The target was Peptidase S1 from Maricaulis.

Target sequence: MKRLAIIAGLACLIINGSASAQTFGSVNLRAGFTPDPYRTTITSGGAISARNLFTNCTGWVADAVDFAVYYSAGNYNLTISATSQADTTLIVQAPNGQFYCDDDSGPGLNPTITIGNPGSGAYSVWVGSYRQGEYAQATLSVSEIGQR

Starting binder sequence: EPSEETYREMDEEFDRLMEQNGGGNDGFEKAMQQLFKKFPAAAARLSMLDMLKMLRKWKKRKKS

Here is the predicted structure of the unmutated complex.
Amino acid sequence: MKRLAIIAGLACLIINGSASAQTFGSVNLRAGFTPDPYRTTITSGGAISARNLFTNCTGWVADAVDFAVYYSAGNYNLTISATSQADTTLIVQAPNGQFYCDDDSGPGLNPTITIGNPGSGAYSVWVGSYRQGEYAQATLSVSEIGQR
Amino acid sequence: EPSEETYREMDEEFDRLMEQNGGGNDGFEKAMQQLFKKFPAAAARLSMLDMLKMLRKWKKRKKS
């Protein structure tokens, strides 16, 4: 028996979401940006299991985008990573709509995504927690010179 | 800011794209990429819960 309320389209949620689009802010970066990497602090985690939407994504993420990168592309790869004492996950939506999930990490348990031939536009970032109900401080890094 | 009509049109197009891409979570990823191309401003404002509700609404309709 299906007693779940059906949301009658997206209009109500979308209208109300415009005032606080990213929880931890945004940055405008142009190719060649300094400092590289660009770093900012966010809190990982959320109530939504990424597996419910995406076949290859894991972790528990927030509803709102955690951070946005407005990128003006050049001839560099774009690497987005998160570091934390907790086990975190990473989802990035590129301007062309492509979703990227953890590409099996940088060193240790730190998720890393490298996008080749990145387009100009908005990159939406969610930093999840591997464990349900865990919320941890993480440093989000954006780099054109790669992460080691 | 996209209009309410734009969001309604995007929701209708999502249903068409899901059918075109074979449904399911794999179809969802493809449908969202195509939706982003057609409605870049509106799709960029979708939250994770918005996307989950769109997928669940589509799945519920197909079970009926």

All structures and binding effects described here were computed, and none was tested by experiment.

## Variant 1: position 49

When L to R at position 49 was introduced, the predicted complex was about as tight as before. In the binder's fourth helix, L49 had rested against target D63 and hydrogen-bonded to it through its own backbone. R49 kept that bond and leaned on target I48 instead. A backbone bond needs no particular side chain, which probably explains the tolerance. The starting sequence remained the working design.

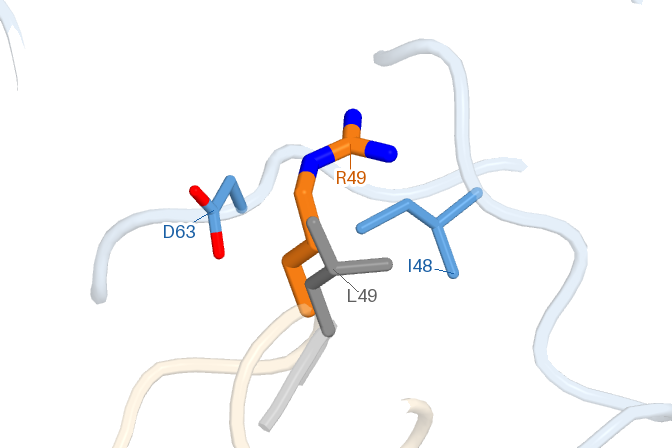
L to R at position 49 near target I48 and D63, with the old side chain in gray, the new one in orange and target residues in blue. Dashes in these pictures mark polar contacts in a single prediction; the text counts only contacts that most of the models share.

## Variant 2: position 4

Introducing E to I at position 4 left the predicted affinity roughly unchanged. The binder's pose shifted, but neither side chain at this site in the first helix made steady contact with the target. E4 was retained.

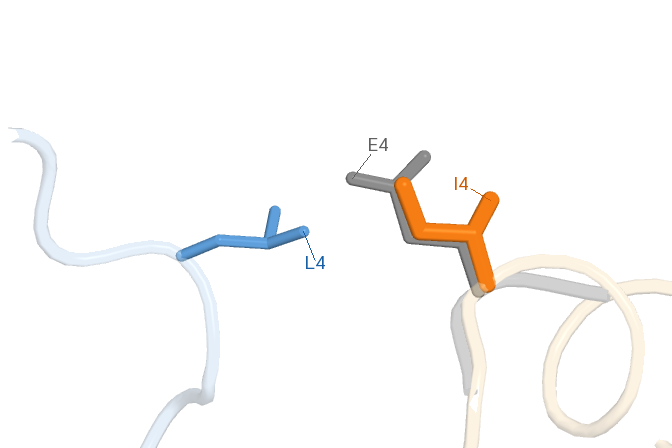
E to I at position 4 near target L4, with the old binder laid onto the new pose.

## Variant 3: position 45

Computationally, the binder carrying R to K at position 45 bound comparably to the working design. R45, in the third helix, had only grazed target S18, and K45 grazed target S20 in a shifted pose. The swap preserved the positive charge at a marginal contact and was not kept.

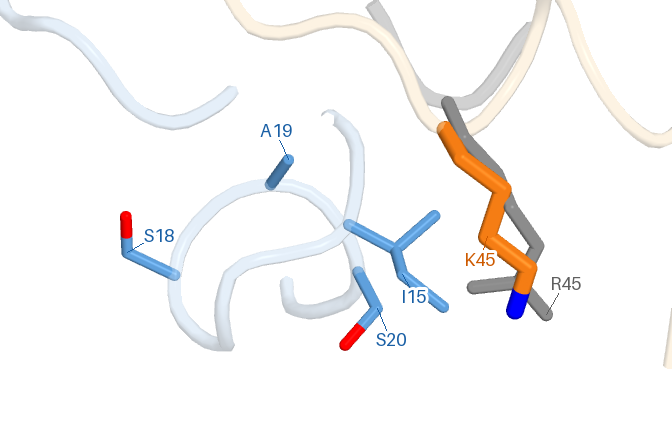
R to K at position 45, with target I15, S18, A19 and S20.

## Variant 4: position 1

With E to D at position 1, the prediction was that the binder held the target about as well. The terminal E1 had brushed target I14. The pose moved and the shorter D1 had no lasting contact, so that light touch seemed dispensable. The working design stood.

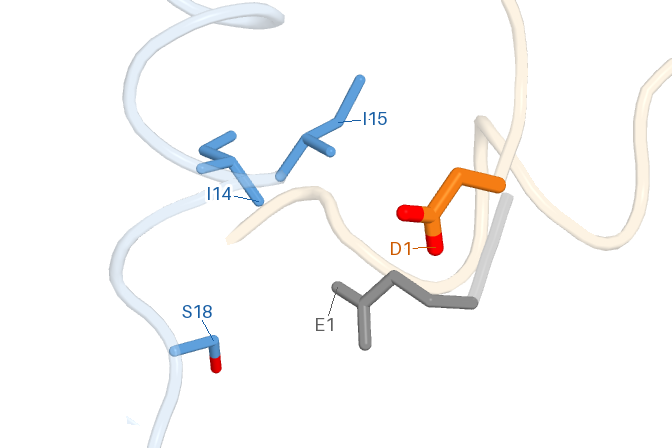
E to D at position 1, with target I14, I15 and S18.

## Variant 5: position 52

Given L to D at position 52, the variant was expected to fall short of the working design in binding. Binder L52, in the fourth helix, had lain against N52 and L53 of a target helix. With D52, no reliable pose emerged. A short, charged side chain was probably a poor substitute for leucine against the nonpolar target L53, and the mutation was dropped.

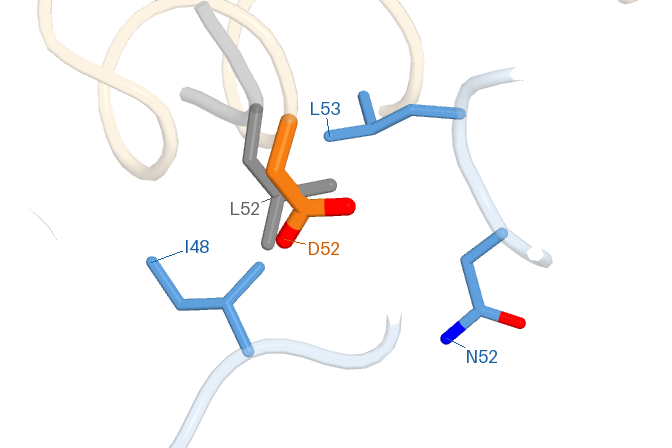
L to D at position 52, with target I48, N52 and L53.

## Variant 6: position 52

The predicted binding of the variant with L to F at position 52 underperformed the working design. Leucine's contacts with target N52 and L53 again gave way to an uncertain placement of the binder. Since phenylalanine is also hydrophobic, the site appeared to depend on leucine's size and branched shape as well. L52 stayed.

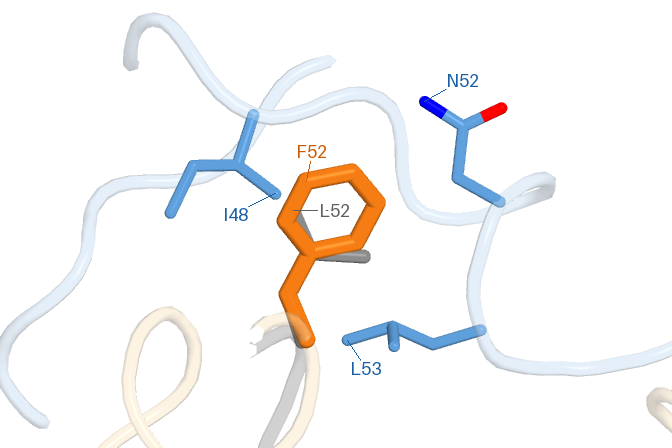
L to F at position 52, with target I48, N52 and L53.

## Variant 7: position 55

When L to Y at position 55 was introduced, the modeled complex was far tighter. Both side chains, in the binder's fourth helix, rested on target L53, but the pose shifted. Binder N25 gained a hydrogen bond to the backbone of target F54, and binder F36 reached target N96. The larger ring may have reseated the binder in a way that helped these other sites. This variant became the working design.

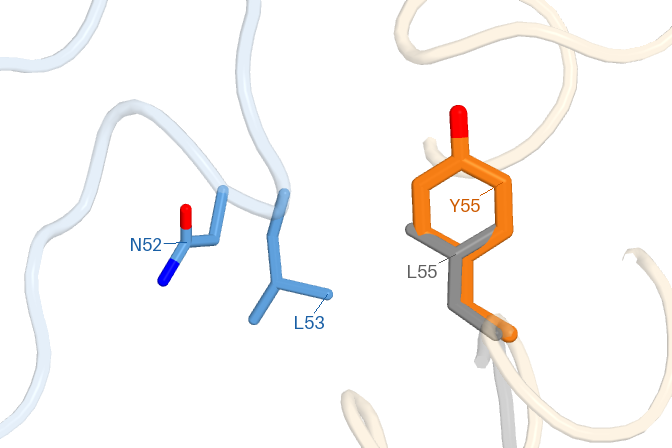
L to Y at position 55, with target N52 and L53.

## Variant 8: position 51

Introducing M to A at position 51 sharply lowered the predicted affinity. From the fourth helix, M51 had reached the aromatic strand residues F99 and W126 of the target. The alanine variant could not be placed with confidence, plausibly because a methyl group left that hydrophobic space unfilled. M51 was kept.

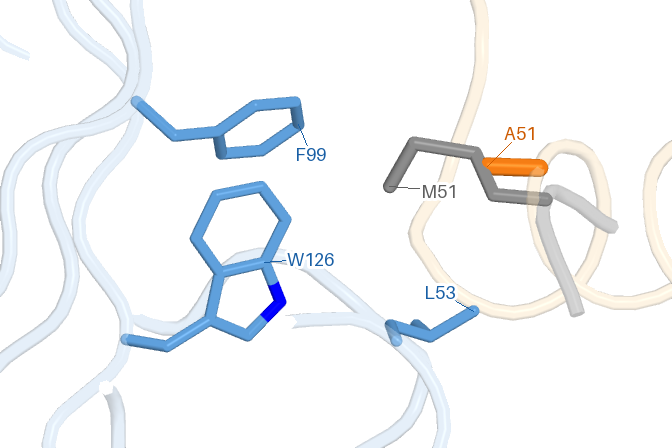
M to A at position 51, with target L53, F99 and W126.

## Variant 9: position 29

Computationally, the binder carrying E to K at position 29 bound much less favorably than the working design. E29, in the second helix, had lain against target F54, whereas K29 made no steady contact. Binder N25 also lost its contact with the target L53 side chain and traded its hydrogen bonds to the backbone of target R51 and F54 for one to that of L53. The charge reversal apparently unsettled this whole stretch, and it was discarded.

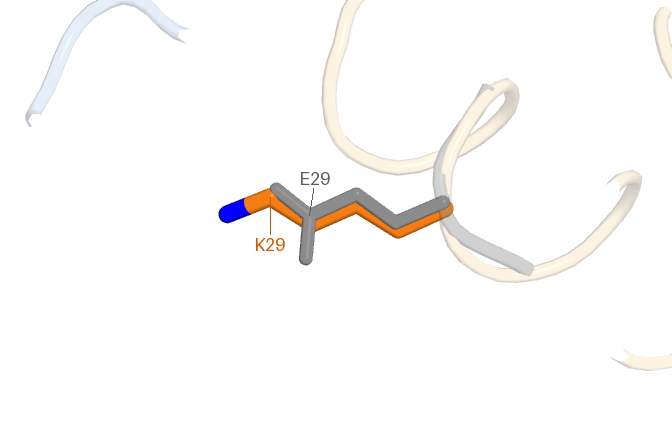
E to K at position 29, with the old binder laid onto the new pose and no target residue close enough to draw.

## Variant 10: position 25

With N to G at position 25, the binder was predicted to hold the target far worse. N25, in the second helix, had hydrogen-bonded to the backbone of target R51 and F54 while nestling against target L53, F54 and T55. G25 maintained none of this. Glycine has no side chain to reach that surface and may also have loosened the helix. The mutation was not adopted.

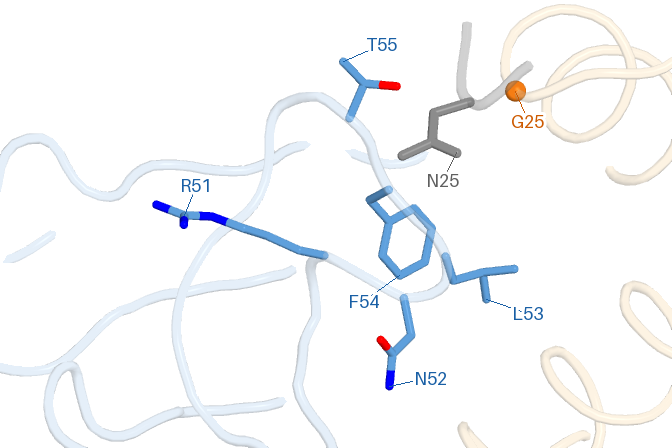
N to G at position 25, with target R51, N52, L53, F54 and T55.

## Variant 11: position 52

Given L to K at position 52, the variant was expected to bind less well than the working design. L52 had been touching target L53. K52 kept that contact, reached target I48 and hydrogen-bonded to the backbone of target S49. However, binder N25 lost its bond to target R51, and binder M48 came away from target L53. The local gains seemed to cost the fit elsewhere, so leucine was again retained.

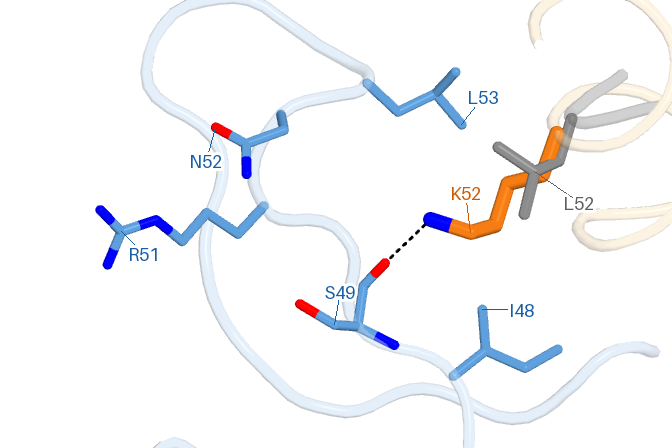
L to K at position 52, with target I48, S49, R51, N52 and L53.

## Variant 12: position 25

In predicted binding, the variant with N to K at position 25 outperformed the working design. K25 preserved asparagine's hydrogen bond to the backbone of target R51 and its contacts with target L53 and F54, but gave up the F54 backbone bond and the T55 contact. In the shifted pose, binder F28 met target F99, while binder M48 left target L53. Lysine's carbon chain may have suited the nonpolar surface while its amine could still donate a hydrogen bond. The mutation joined Y55 in the working design.

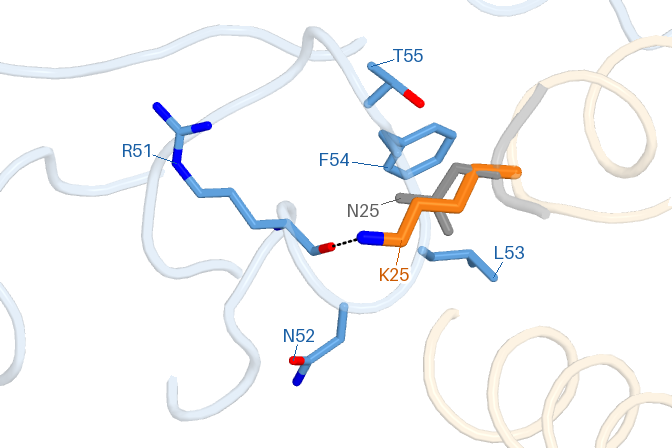
N to K at position 25, with target R51, N52, L53, F54 and T55.

## Variant 13: position 36

When F to M at position 36 was introduced, the predicted complex was tighter. F36, in the second helix, had touched target Q93, N96 and G97. M36 kept only the loop residue N96 and the adjacent G97, and binder F28 lost contact with target F99. A flexible side chain may have fitted this polar edge more easily than a rigid ring, though the contacts alone did not explain the gain. M36 was carried forward.

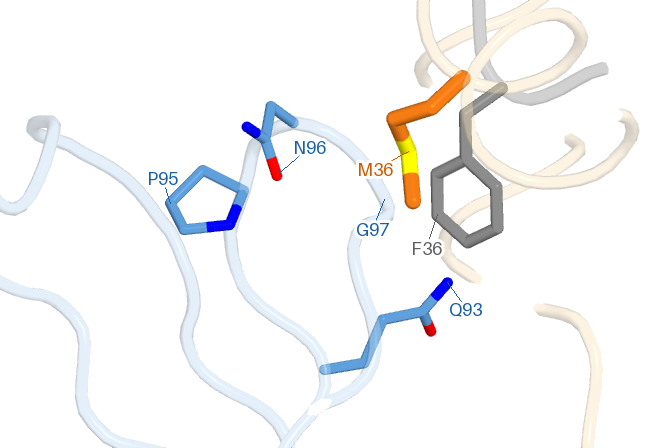
F to M at position 36, with target Q93, P95, N96 and G97.

## Variant 14: position 51

Introducing M to F at position 51 greatly reduced the computed affinity. F51 kept methionine's contacts with target F99 and W126 and added target L53. Binder E29 left target F54 and hydrogen-bonded to the backbone of target T55, and binder Q33 bonded to target Q98. These added contacts did not account for the loss. Taken with the alanine result, it suggested a space that needed filling but suited a pliable chain better than a ring. M51 stayed.

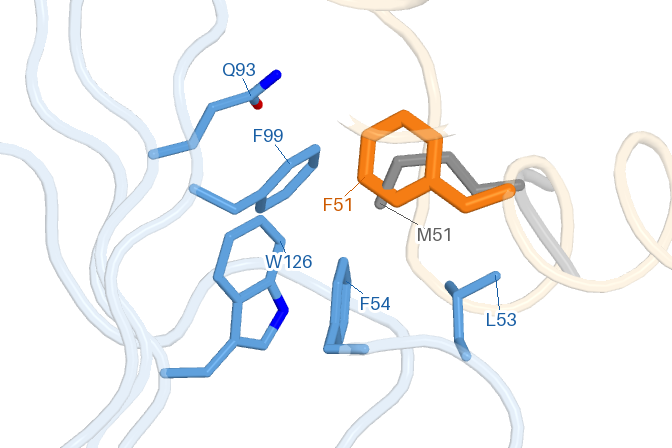
M to F at position 51, with target L53, F54, Q93, F99 and W126.

## Variant 15: position 1

Computationally, the binder carrying E to L at position 1 bound on a par with the working design. The pose shifted, but neither residue engaged the target steadily, so the added hydrophobicity had no evident partner. The mutation was left out.

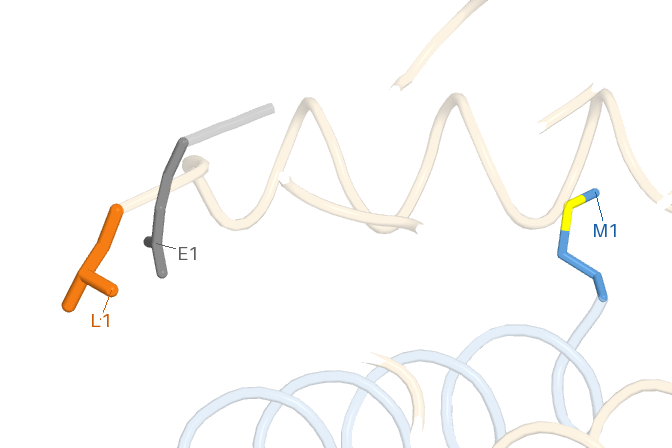
E to L at position 1, near target M1.

## Variant 16: position 48

With M to W at position 48, the prediction was for much weaker binding. Binder M48, in the fourth helix, had sat among target I48, F54, V61, D63 and W126, with its backbone hydrogen-bonded to D63. The tryptophan variant yielded no dependable pose. Its bulky ring system probably could not fit this pocket while leaving the backbone in reach of D63. Methionine was retained.

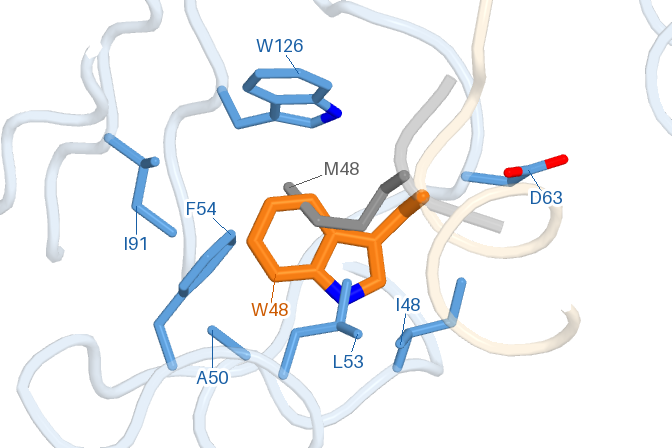
M to W at position 48, with target I48, A50, L53, F54, D63, I91 and W126.

## Variant 17: position 26

Given D to E at position 26, the variant was expected to roughly equal the working design in binding. D26, in the second helix, had hydrogen-bonded to target T55, while the longer E26 found no steady partner. That bond therefore seemed to contribute little. The working design kept D26.

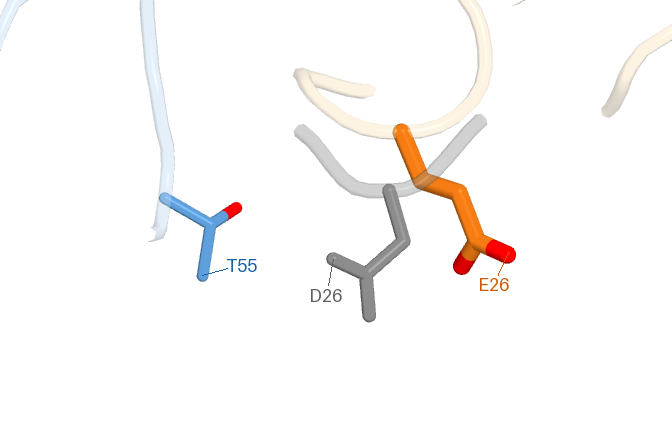
D to E at position 26, with target T55.

## Variant 18: position 4

The modeled binding of the variant with E to R at position 4 paralleled that of the working design. Neither residue made lasting contact with the target, which probably explains why reversing the charge mattered so little. The mutation was not kept.

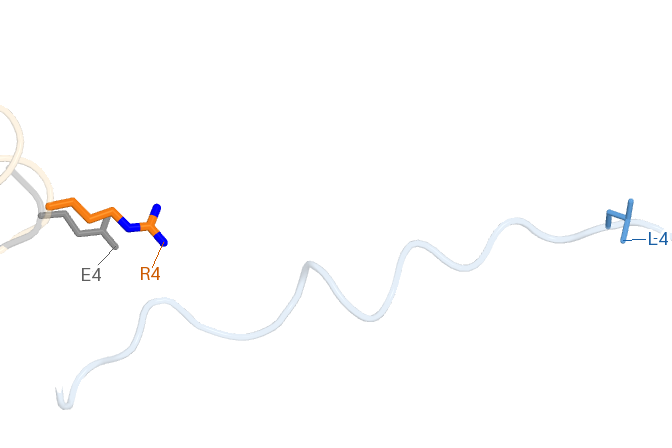
E to R at position 4, near target L4.

## Final design

The best design combined L to Y at position 55, N to K at position 25 and F to M at position 36. It was predicted to bind far better than the starting sequence, with a confidently modeled interface.

Final sequence: EPSEETYREMDEEFDRLMEQNGGGKDGFEKAMQQLMKKFPAAAARLSMLDMLKMYRKWKKRKKS

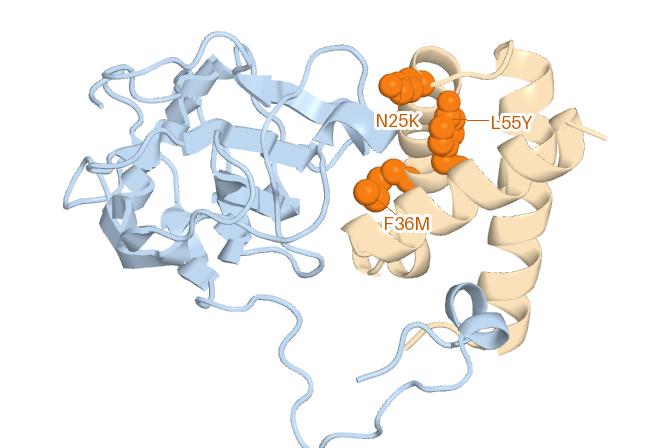
The final complex, with the target in pale blue, the binder in pale orange and the side chains that differ from the start as orange spheres.

## What the target wanted

The predictions favored a binder whose second and fourth helices covered a largely hydrophobic target surface around I48, L53, F54, F99 and W126. In the fourth helix, they favored flexible methionines at positions 48 and 51, leucine at 52 and tyrosine at 55, the last two against target L53. Target D63 was held by binder S47 and the backbone of residues 48 and 49, and position 49 accepted either leucine or arginine.

In the second helix, the predictions favored a side chain at position 25 that could both hydrogen-bond to the target R51 backbone and lie along target L53 and F54, with lysine the best of those tried. They also preferred glutamate at 29, beside target F54, and methionine at 36, beside target N96 and G97. Binder F28, M32 and Q33 contributed contacts but were never varied.

The changes to avoid, according to the predictions, were larger aromatic residues at 48, 51 or 52, a charge at 52, lysine at 29, and removal of most or all of the side chain at 25 or 51. The mutations tried at positions 1, 4, 26 and 45 made little difference. Extra contacts alone were a poor guide, since lysine at 52 and phenylalanine at 51 each touched more of the target yet lowered the predicted affinity.